Q: The target is glutaredoxin from Clostridiaceae.

Target sequence: MKEVKFYCWTWCPYCIRAKELLTQKNIAFDEIVIDHDQKAMENLTAVSGSDSVPQIFVDGDYIGGCDELYQLEKDGKFDEIFRS

Starting minibinder: PFMEKYGKYMSEEEYEIFMDRAYKRLGKGMSKEEFRRRGERVMEKYFEEHPDEKADWQKIGEEFEEYFENQ

Computed backbone of the complex, before any changes:
């Protein structure tokens, strides 16, 4: 079972869109809403190199944000990353 | 109409994703068309106060909450 963490802001359209894909694909994930949490955002940027949301981690590995998630699906690599 | 004037602040995709989510959370008891009309007025005011800035969707979402929850 893969551990999936999804860091997001409530009203970010790309967070909303990325969450819809994870839900549509039946991926269990831990949704971590970090609205107004500057320290959490700084910690994430230090790990991922990204200062935007969403930030998606699988088993502690940074996968990317919304565009990267949809690119994985388009390339047929989604199941490889998120399942098994 | 709205996107012709304000599309420099956001993509059409951003607008549609945001507005659909906002309607589901805040538009109870209101038609989709009326919700969008009122929501566009809230966004117009936001962009008039923040010229030359891309949409800050978290702030816009909070403006929507304030407006629609006080109806």
């Amino acid at each position: 079972m893969k551990e999936v963490k999804f860091y997001c802001w409530t009203w970010c359209p790309y967070c909303i869109r990325a969450k819809e894909l994870l839900t549509q694909k039946n991926i269990a994930f831990d949704e971590i809403v970090i609205d107004h949490d500057q320290k959490a955002m700084e910690n994430l940027t230090a790990v991922s190199g990204s200062d935007s949301v969403p930030q998606i981690f699988v088993d502690g590995d940074y996968i990317g944000g919304c565009d990267e998630l949809y690119q994985l699906e388009k390339d047929g690599k989604f199941d490889e990353i998120f399942r098994s | 109409p709205f996107m012709e004037k304000y599309g420099k602040y956001m993509s059409e995709e951003e607008y549609e994703i945001f507005m659909d989510r906002a309607y589901k959370r805040l538009g109870k008891g209101m038609s989709k068309e009326e919700f969008r009309r009122r929501g566009e007025r809230v966004m117009e005011k936001y962009f008039e106060e923040h010229p030359d800035e891309k949409a800050d969707w978290q702030k816009i979402g909070e403006e929507f909450e304030e407006y629609f929850e006080n109806q």

A: None of these binders has been made or assayed, so every structure and binding effect is a prediction.

Q: How does the binder fare with E13W+W57F?

A: It ranks far worse than the starting design, which remains the template. Binder Glu13 forms a salt bridge with target Arg17, and binder Trp57 rests against target Pro13. The candidate gives up that charge and shrinks that ring. It has no reliable modelled placement, so either loss could be responsible.

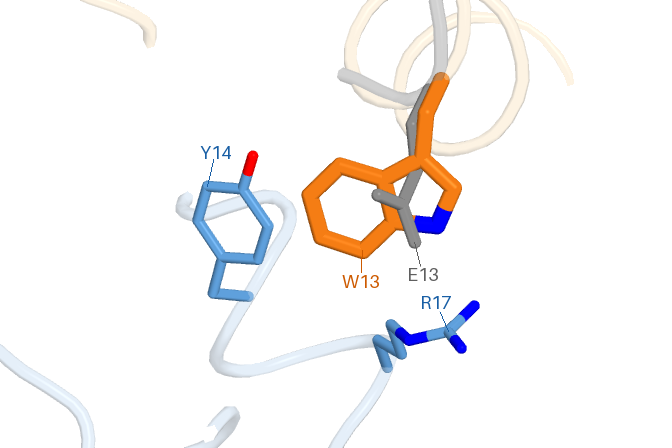
E13W overlaid on the template's pose near target Tyr14 and Arg17, with the old side chain gray, the new one orange and target residues blue. Each close-up shows one of several predicted models, with close polar atoms joined by dashes; the discussion ignores those that don't recur across predictions.

Q: What about E14R+A22W?

A: This pair is predicted to be very harmful. In the template, Glu14 lies against target Pro13 and Tyr14, and Ala22 against target Trp11. The new contacts are uncertain, but a tryptophan may not fit where alanine does, and the charge reversal could also matter.

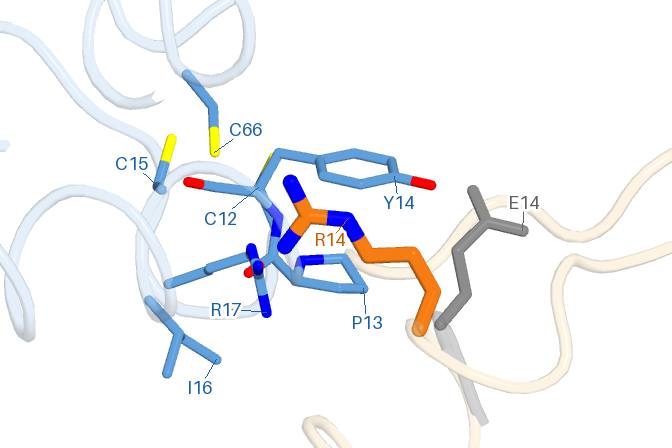
E14R overlaid on the template's pose, with target residues including Pro13, Tyr14 and Arg17.

Q: And two valines, R21V+W57V?

A: The candidate underperforms badly in silico. Binder Arg21 reaches target Trp11 and Ile16, while binder Trp57 covers target Pro13. Valine is probably too short for these roles, though no dependable arrangement emerges to show it.

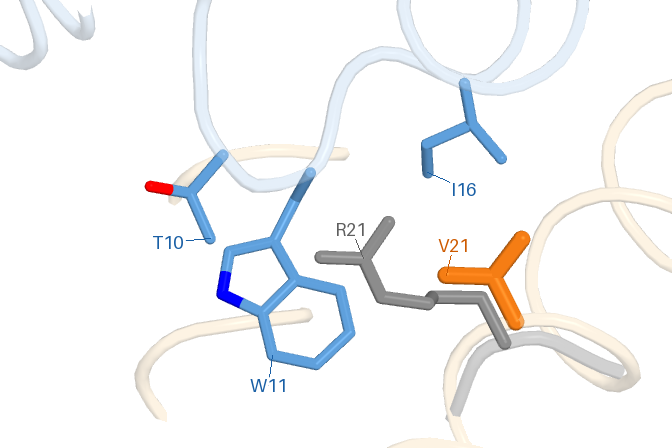
R21V beside target Thr10, Trp11 and Ile16.

Q: What does L26Y+G61Y do?

A: It is predicted to weaken binding greatly. Binder Leu26 sits against target Trp11, which binder Gly61 only grazes. Two tyrosines may crowd that ring, but their positions cannot be modelled with confidence.

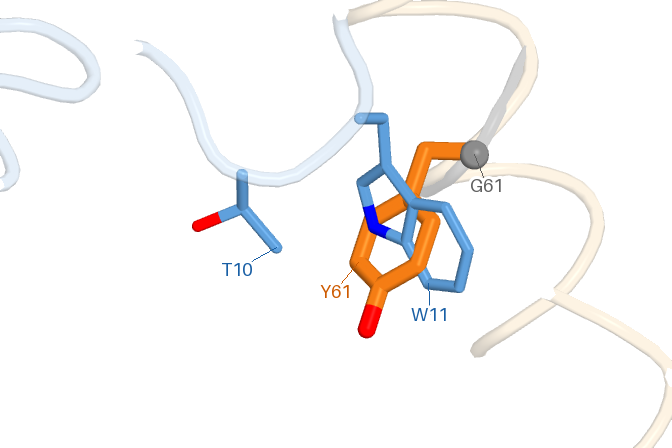
G61Y superimposed on the template's pose near target Thr10 and Trp11.

Q: How does E14A+E65K compare?

A: It ranks worse. Binder Ala14 still touches target Pro13 but no longer Tyr14. Binder Glu65 lies against target Trp11 and hydrogen-bonds to it, whereas Lys65 finds no lasting partner, plausibly because lysine cannot accept a bond from the indole NH. Binder Ala22 also loses contact with that ring.

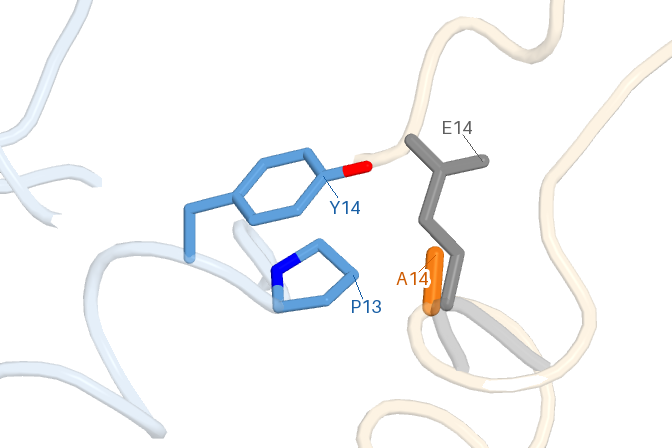
E14A beside target Pro13 and Tyr14.

Q: What happens with I17D+R21Y?

A: The candidate is predicted to bind worse. Binder Ile17 nestles among target Pro13, Ile16 and Arg17, while Asp17 offers only a salt bridge to that arginine. Binder Tyr21 keeps the contacts with target Trp11 and Ile16 and adds a hydrogen bond to target Lys19. Binder Glu14 also slips off target Tyr14. The new polar bonds apparently do not repay the lost nonpolar contact.

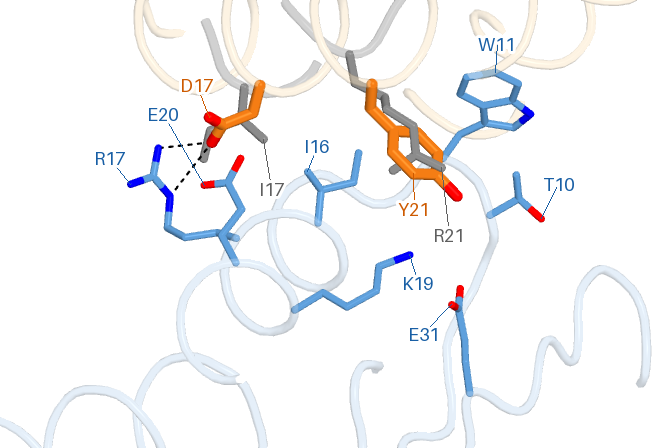
I17D+R21Y with target residues including Trp11, Ile16, Arg17 and Lys19.

Q: And E14K+E62S?

A: It underperforms in silico. Binder Lys14 meets target Pro13 and Tyr14 as glutamate does. Binder Ser62, however, loses Glu62's hydrogen bond to target His36 and merely brushes target Trp11. That missing bond is a plausible cause, though the charge reversal cannot be excluded.

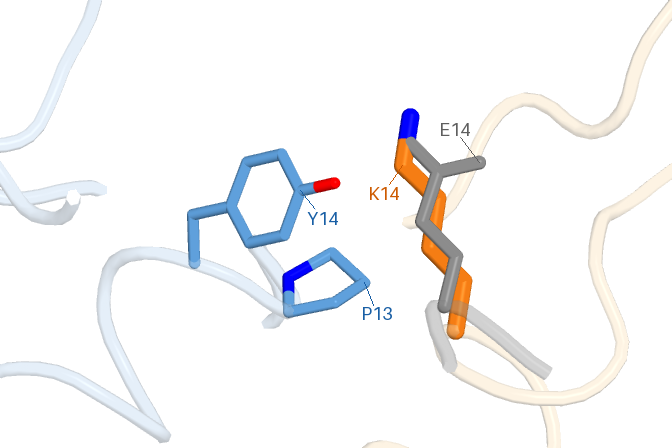
E14K beside target Pro13 and Tyr14.

Q: Where does L26V+E62Q land?

A: These substitutions are predicted to be harmful. Unlike leucine, binder Val26 has no stable contact with target Trp11, and binder Gln62 only skims that ring and target His36, without the hydrogen bond. Binder Trp57 and Gln58 gain contacts with target Trp11 and Trp9, respectively, but seemingly too little to compensate.

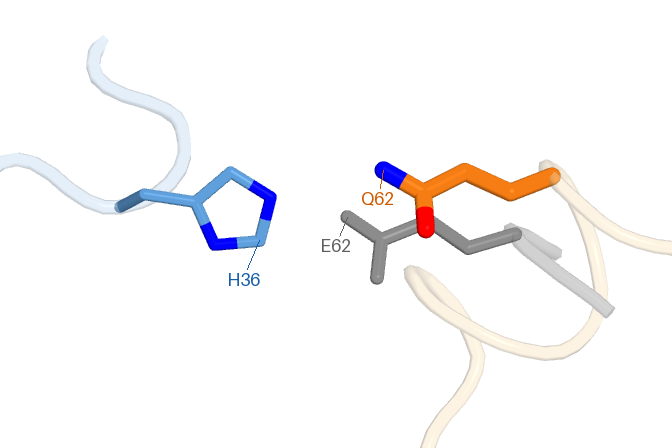
E62Q beside target His36.

Q: What about K54P+K59A?

A: This candidate ranks better and becomes the template. Neither binder position has a persistent target contact before or after, so contacts do not explain the gain. Proline might stiffen the loop at position 54, and alanine suits the fourth helix at 59.

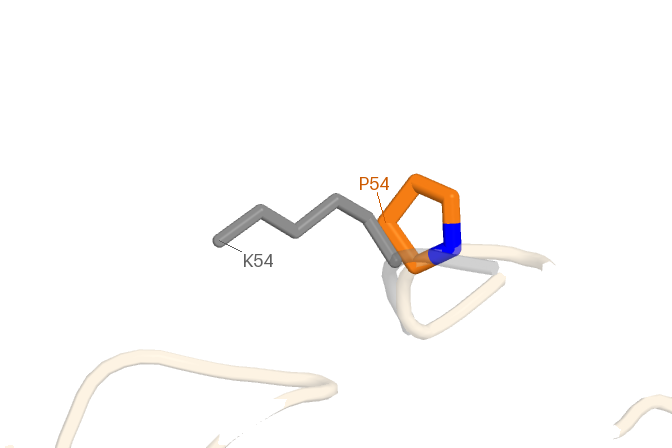
K54P, with no target residue near enough to be drawn.

Q: How does Q58D+G61I fare on that template?

A: It is predicted to bind far worse. Binder Gln58 hydrogen-bonds to the backbone of target Thr10 and Trp11, and to target Asp35. Of these bonds, Asp58 keeps only the one to Trp11, and it puts a negative charge beside Asp35, probably causing repulsion. Binder Ile61 presses on target Trp11, but binder Ala22 and Leu26 lose that ring, and binder Glu62 loses its bond to target His36. Gains elsewhere, including a hydrogen bond from binder Ser11 to target Tyr14, appear insufficient.

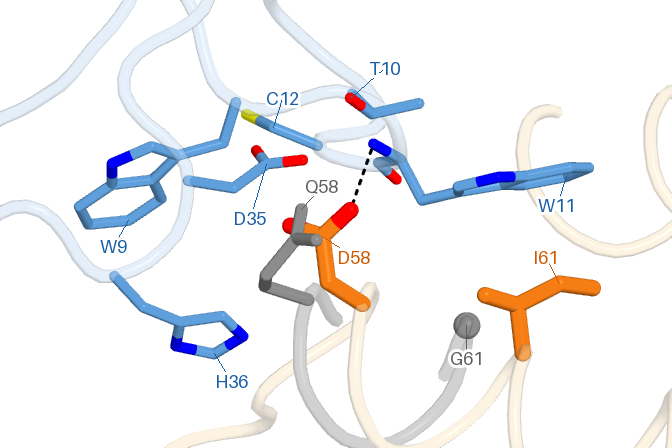
Q58D+G61I with target residues including Thr10, Trp11, Asp35 and His36.

Q: And R25Q+G61N?

A: The pair ranks far worse. The template's Arg25 lies along target Trp11, with binder Gly61 just touching the same ring. The candidate's placement is unresolved, but glutamine may cover the ring less well, and asparagine may intrude on space that glycine leaves open.

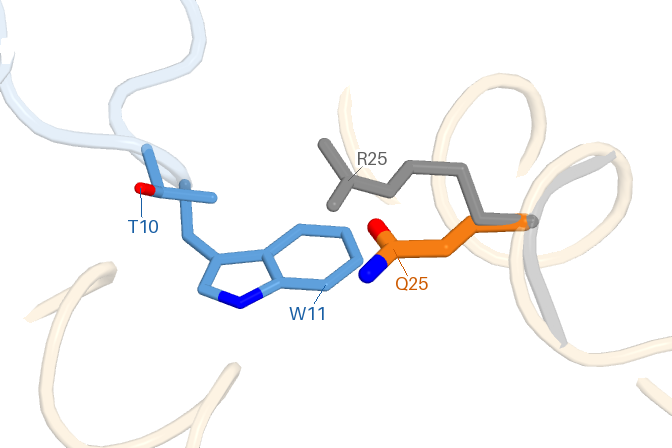
R25Q overlaid on the template's pose near target Thr10 and Trp11.

Q: What comes of E14G+A22E?

A: Binding is predicted to weaken sharply. Binder Gly14 lacks the side chain that meets target Pro13 and Tyr14, and may loosen the second helix. Binder Glu22 brings bulk and charge where alanine touches target Trp11. Both explanations are tentative, as the modelled complex is unreliable.

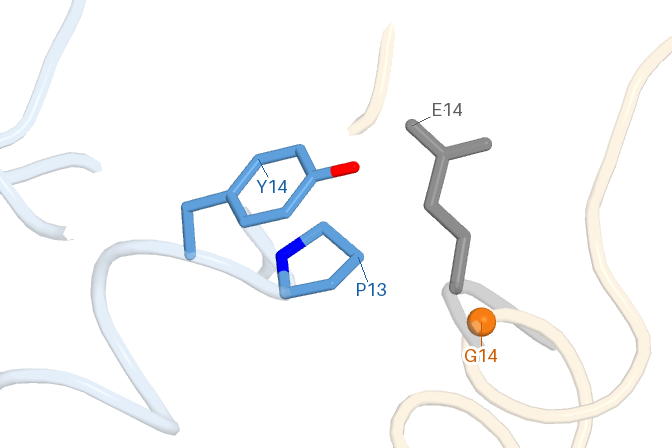
E14G superimposed on the template's pose near target Pro13 and Tyr14.

Q: How about R21Y+E53R?

A: It outperforms the template in silico, and both substitutions carry forward. In the outgoing template, Arg21 touches target Ile16 and forms a salt bridge with target Glu20, but sits near the positive target Lys19. Tyr21 gives up the bridge, removes that likely repulsion and lies against both target Trp11 and Ile16. Binder loop position 53 has no steady partner either way. Tyrosine is thus the more visible explanation, though it is not isolated, and the result suggests that I17D is the liability in I17D+R21Y.

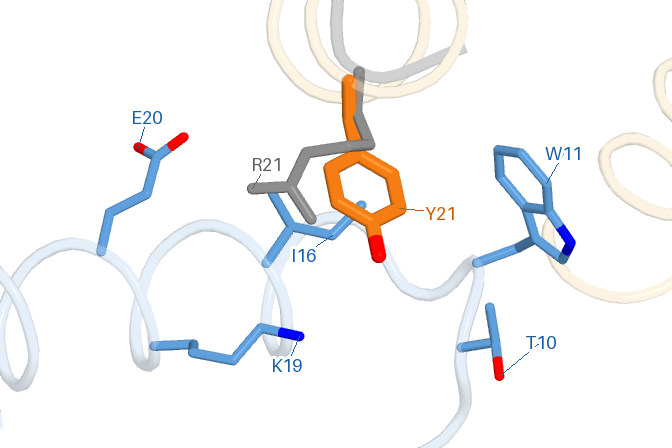
R21Y beside target Thr10, Trp11, Ile16, Lys19 and Glu20.

Q: What does E62N+E65D do?

A: It is predicted to be very harmful. Binder Glu62 and Glu65 hydrogen-bond to target His36 and Trp11, respectively, while Asn62 and Asp65 make only glancing contact. Binder Glu14 also loses a hydrogen bond to target Tyr14. Both replacements are one carbon shorter, which suggests that reach matters.

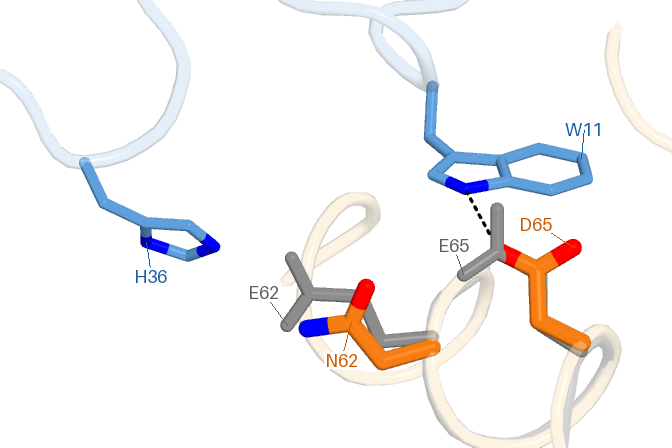
E62N+E65D beside target Trp11 and His36.

Q: And F18W+R25G?

A: This candidate ranks far worse. Binder Trp18 touches target Trp11 as phenylalanine does, but Gly25 loses arginine's hold on it. The binder shifts, its Leu26 leaves that ring, and its Gln58 loses the backbone bonds to target Thr10 and Trp11. Either the larger ring or the missing arginine could drive the shift.

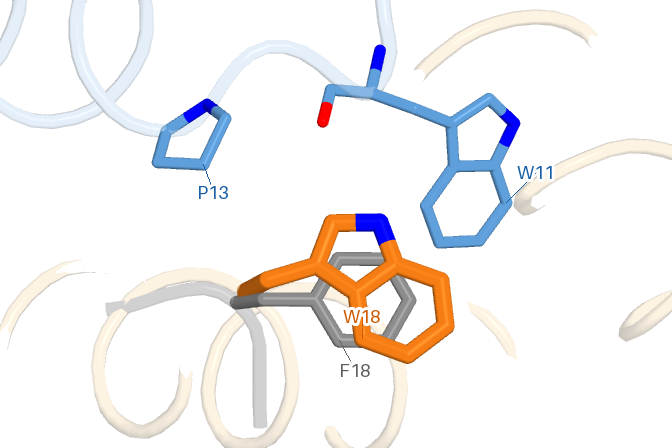
F18W beside target Trp11 and Pro13.

Q: How does P1S+S11T fare?

A: It is predicted to bind better and becomes the template. Both binder positions lie in loops and make no consistent target contact, before or after. The only new feature is binder Glu62 lying near the similarly charged target Asp35, so the contacts leave this gain unexplained.

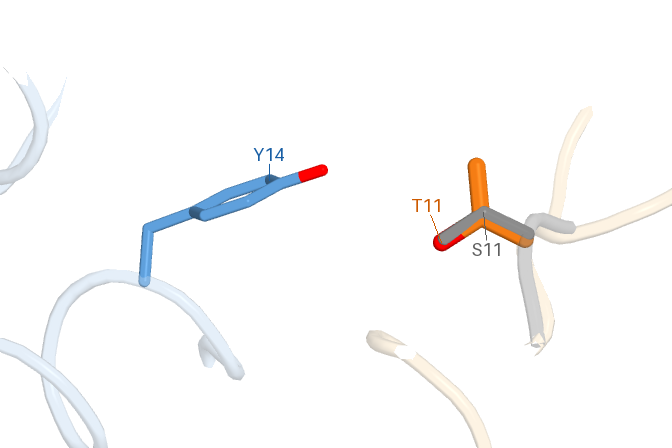
S11T near target Tyr14.

Q: Which design is best overall?

A: The one carrying P1S+S11T+R21Y+E53R+K54P+K59A, which ranks far better than the start and has a confidently predicted interface.

Its sequence: SFMEKYGKYMTEEEYEIFMDYAYKRLGKGMSKEEFRRRGERVMEKYFEEHPDRPADWQAIGEEFEEYFENQ

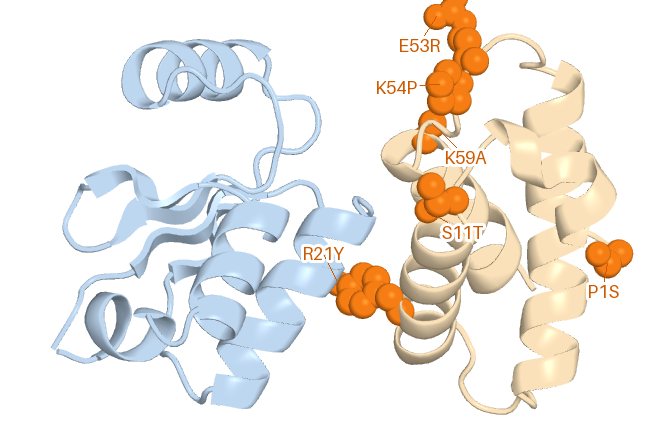
The whole final complex, with the target pale blue, the binder pale orange and side chains that differ from the start as orange spheres.

Q: What does this target want from a binder?

A: The predictions favor a close-fitting pocket around target Trp11, lined by binder Phe18, Tyr21, Ala22, Arg25 and Leu26. Beside it, they favor nonpolar cover for target Pro13 and Ile16 from binder Ile17, Tyr21 and Trp57. Binder Glu13 pairs with target Arg17, and binder Glu14 meets target Pro13 and Tyr14. On the fourth helix, long polar side chains are preferred: Gln58 for the target's Thr10 and Trp11 backbone and Asp35, Glu62 for its His36, and Glu65 for its Trp11.

They disfavor enlarging binder Ala22 or Gly61, placing aspartate at 17 or 58, and shortening the side chains at 25, 26, 57, 62 or 65. Because the substitutions all come in pairs, these single-position preferences are inferences. The candidates that rank better leave this interface largely intact, changing only position 21 and residues without steady target contact.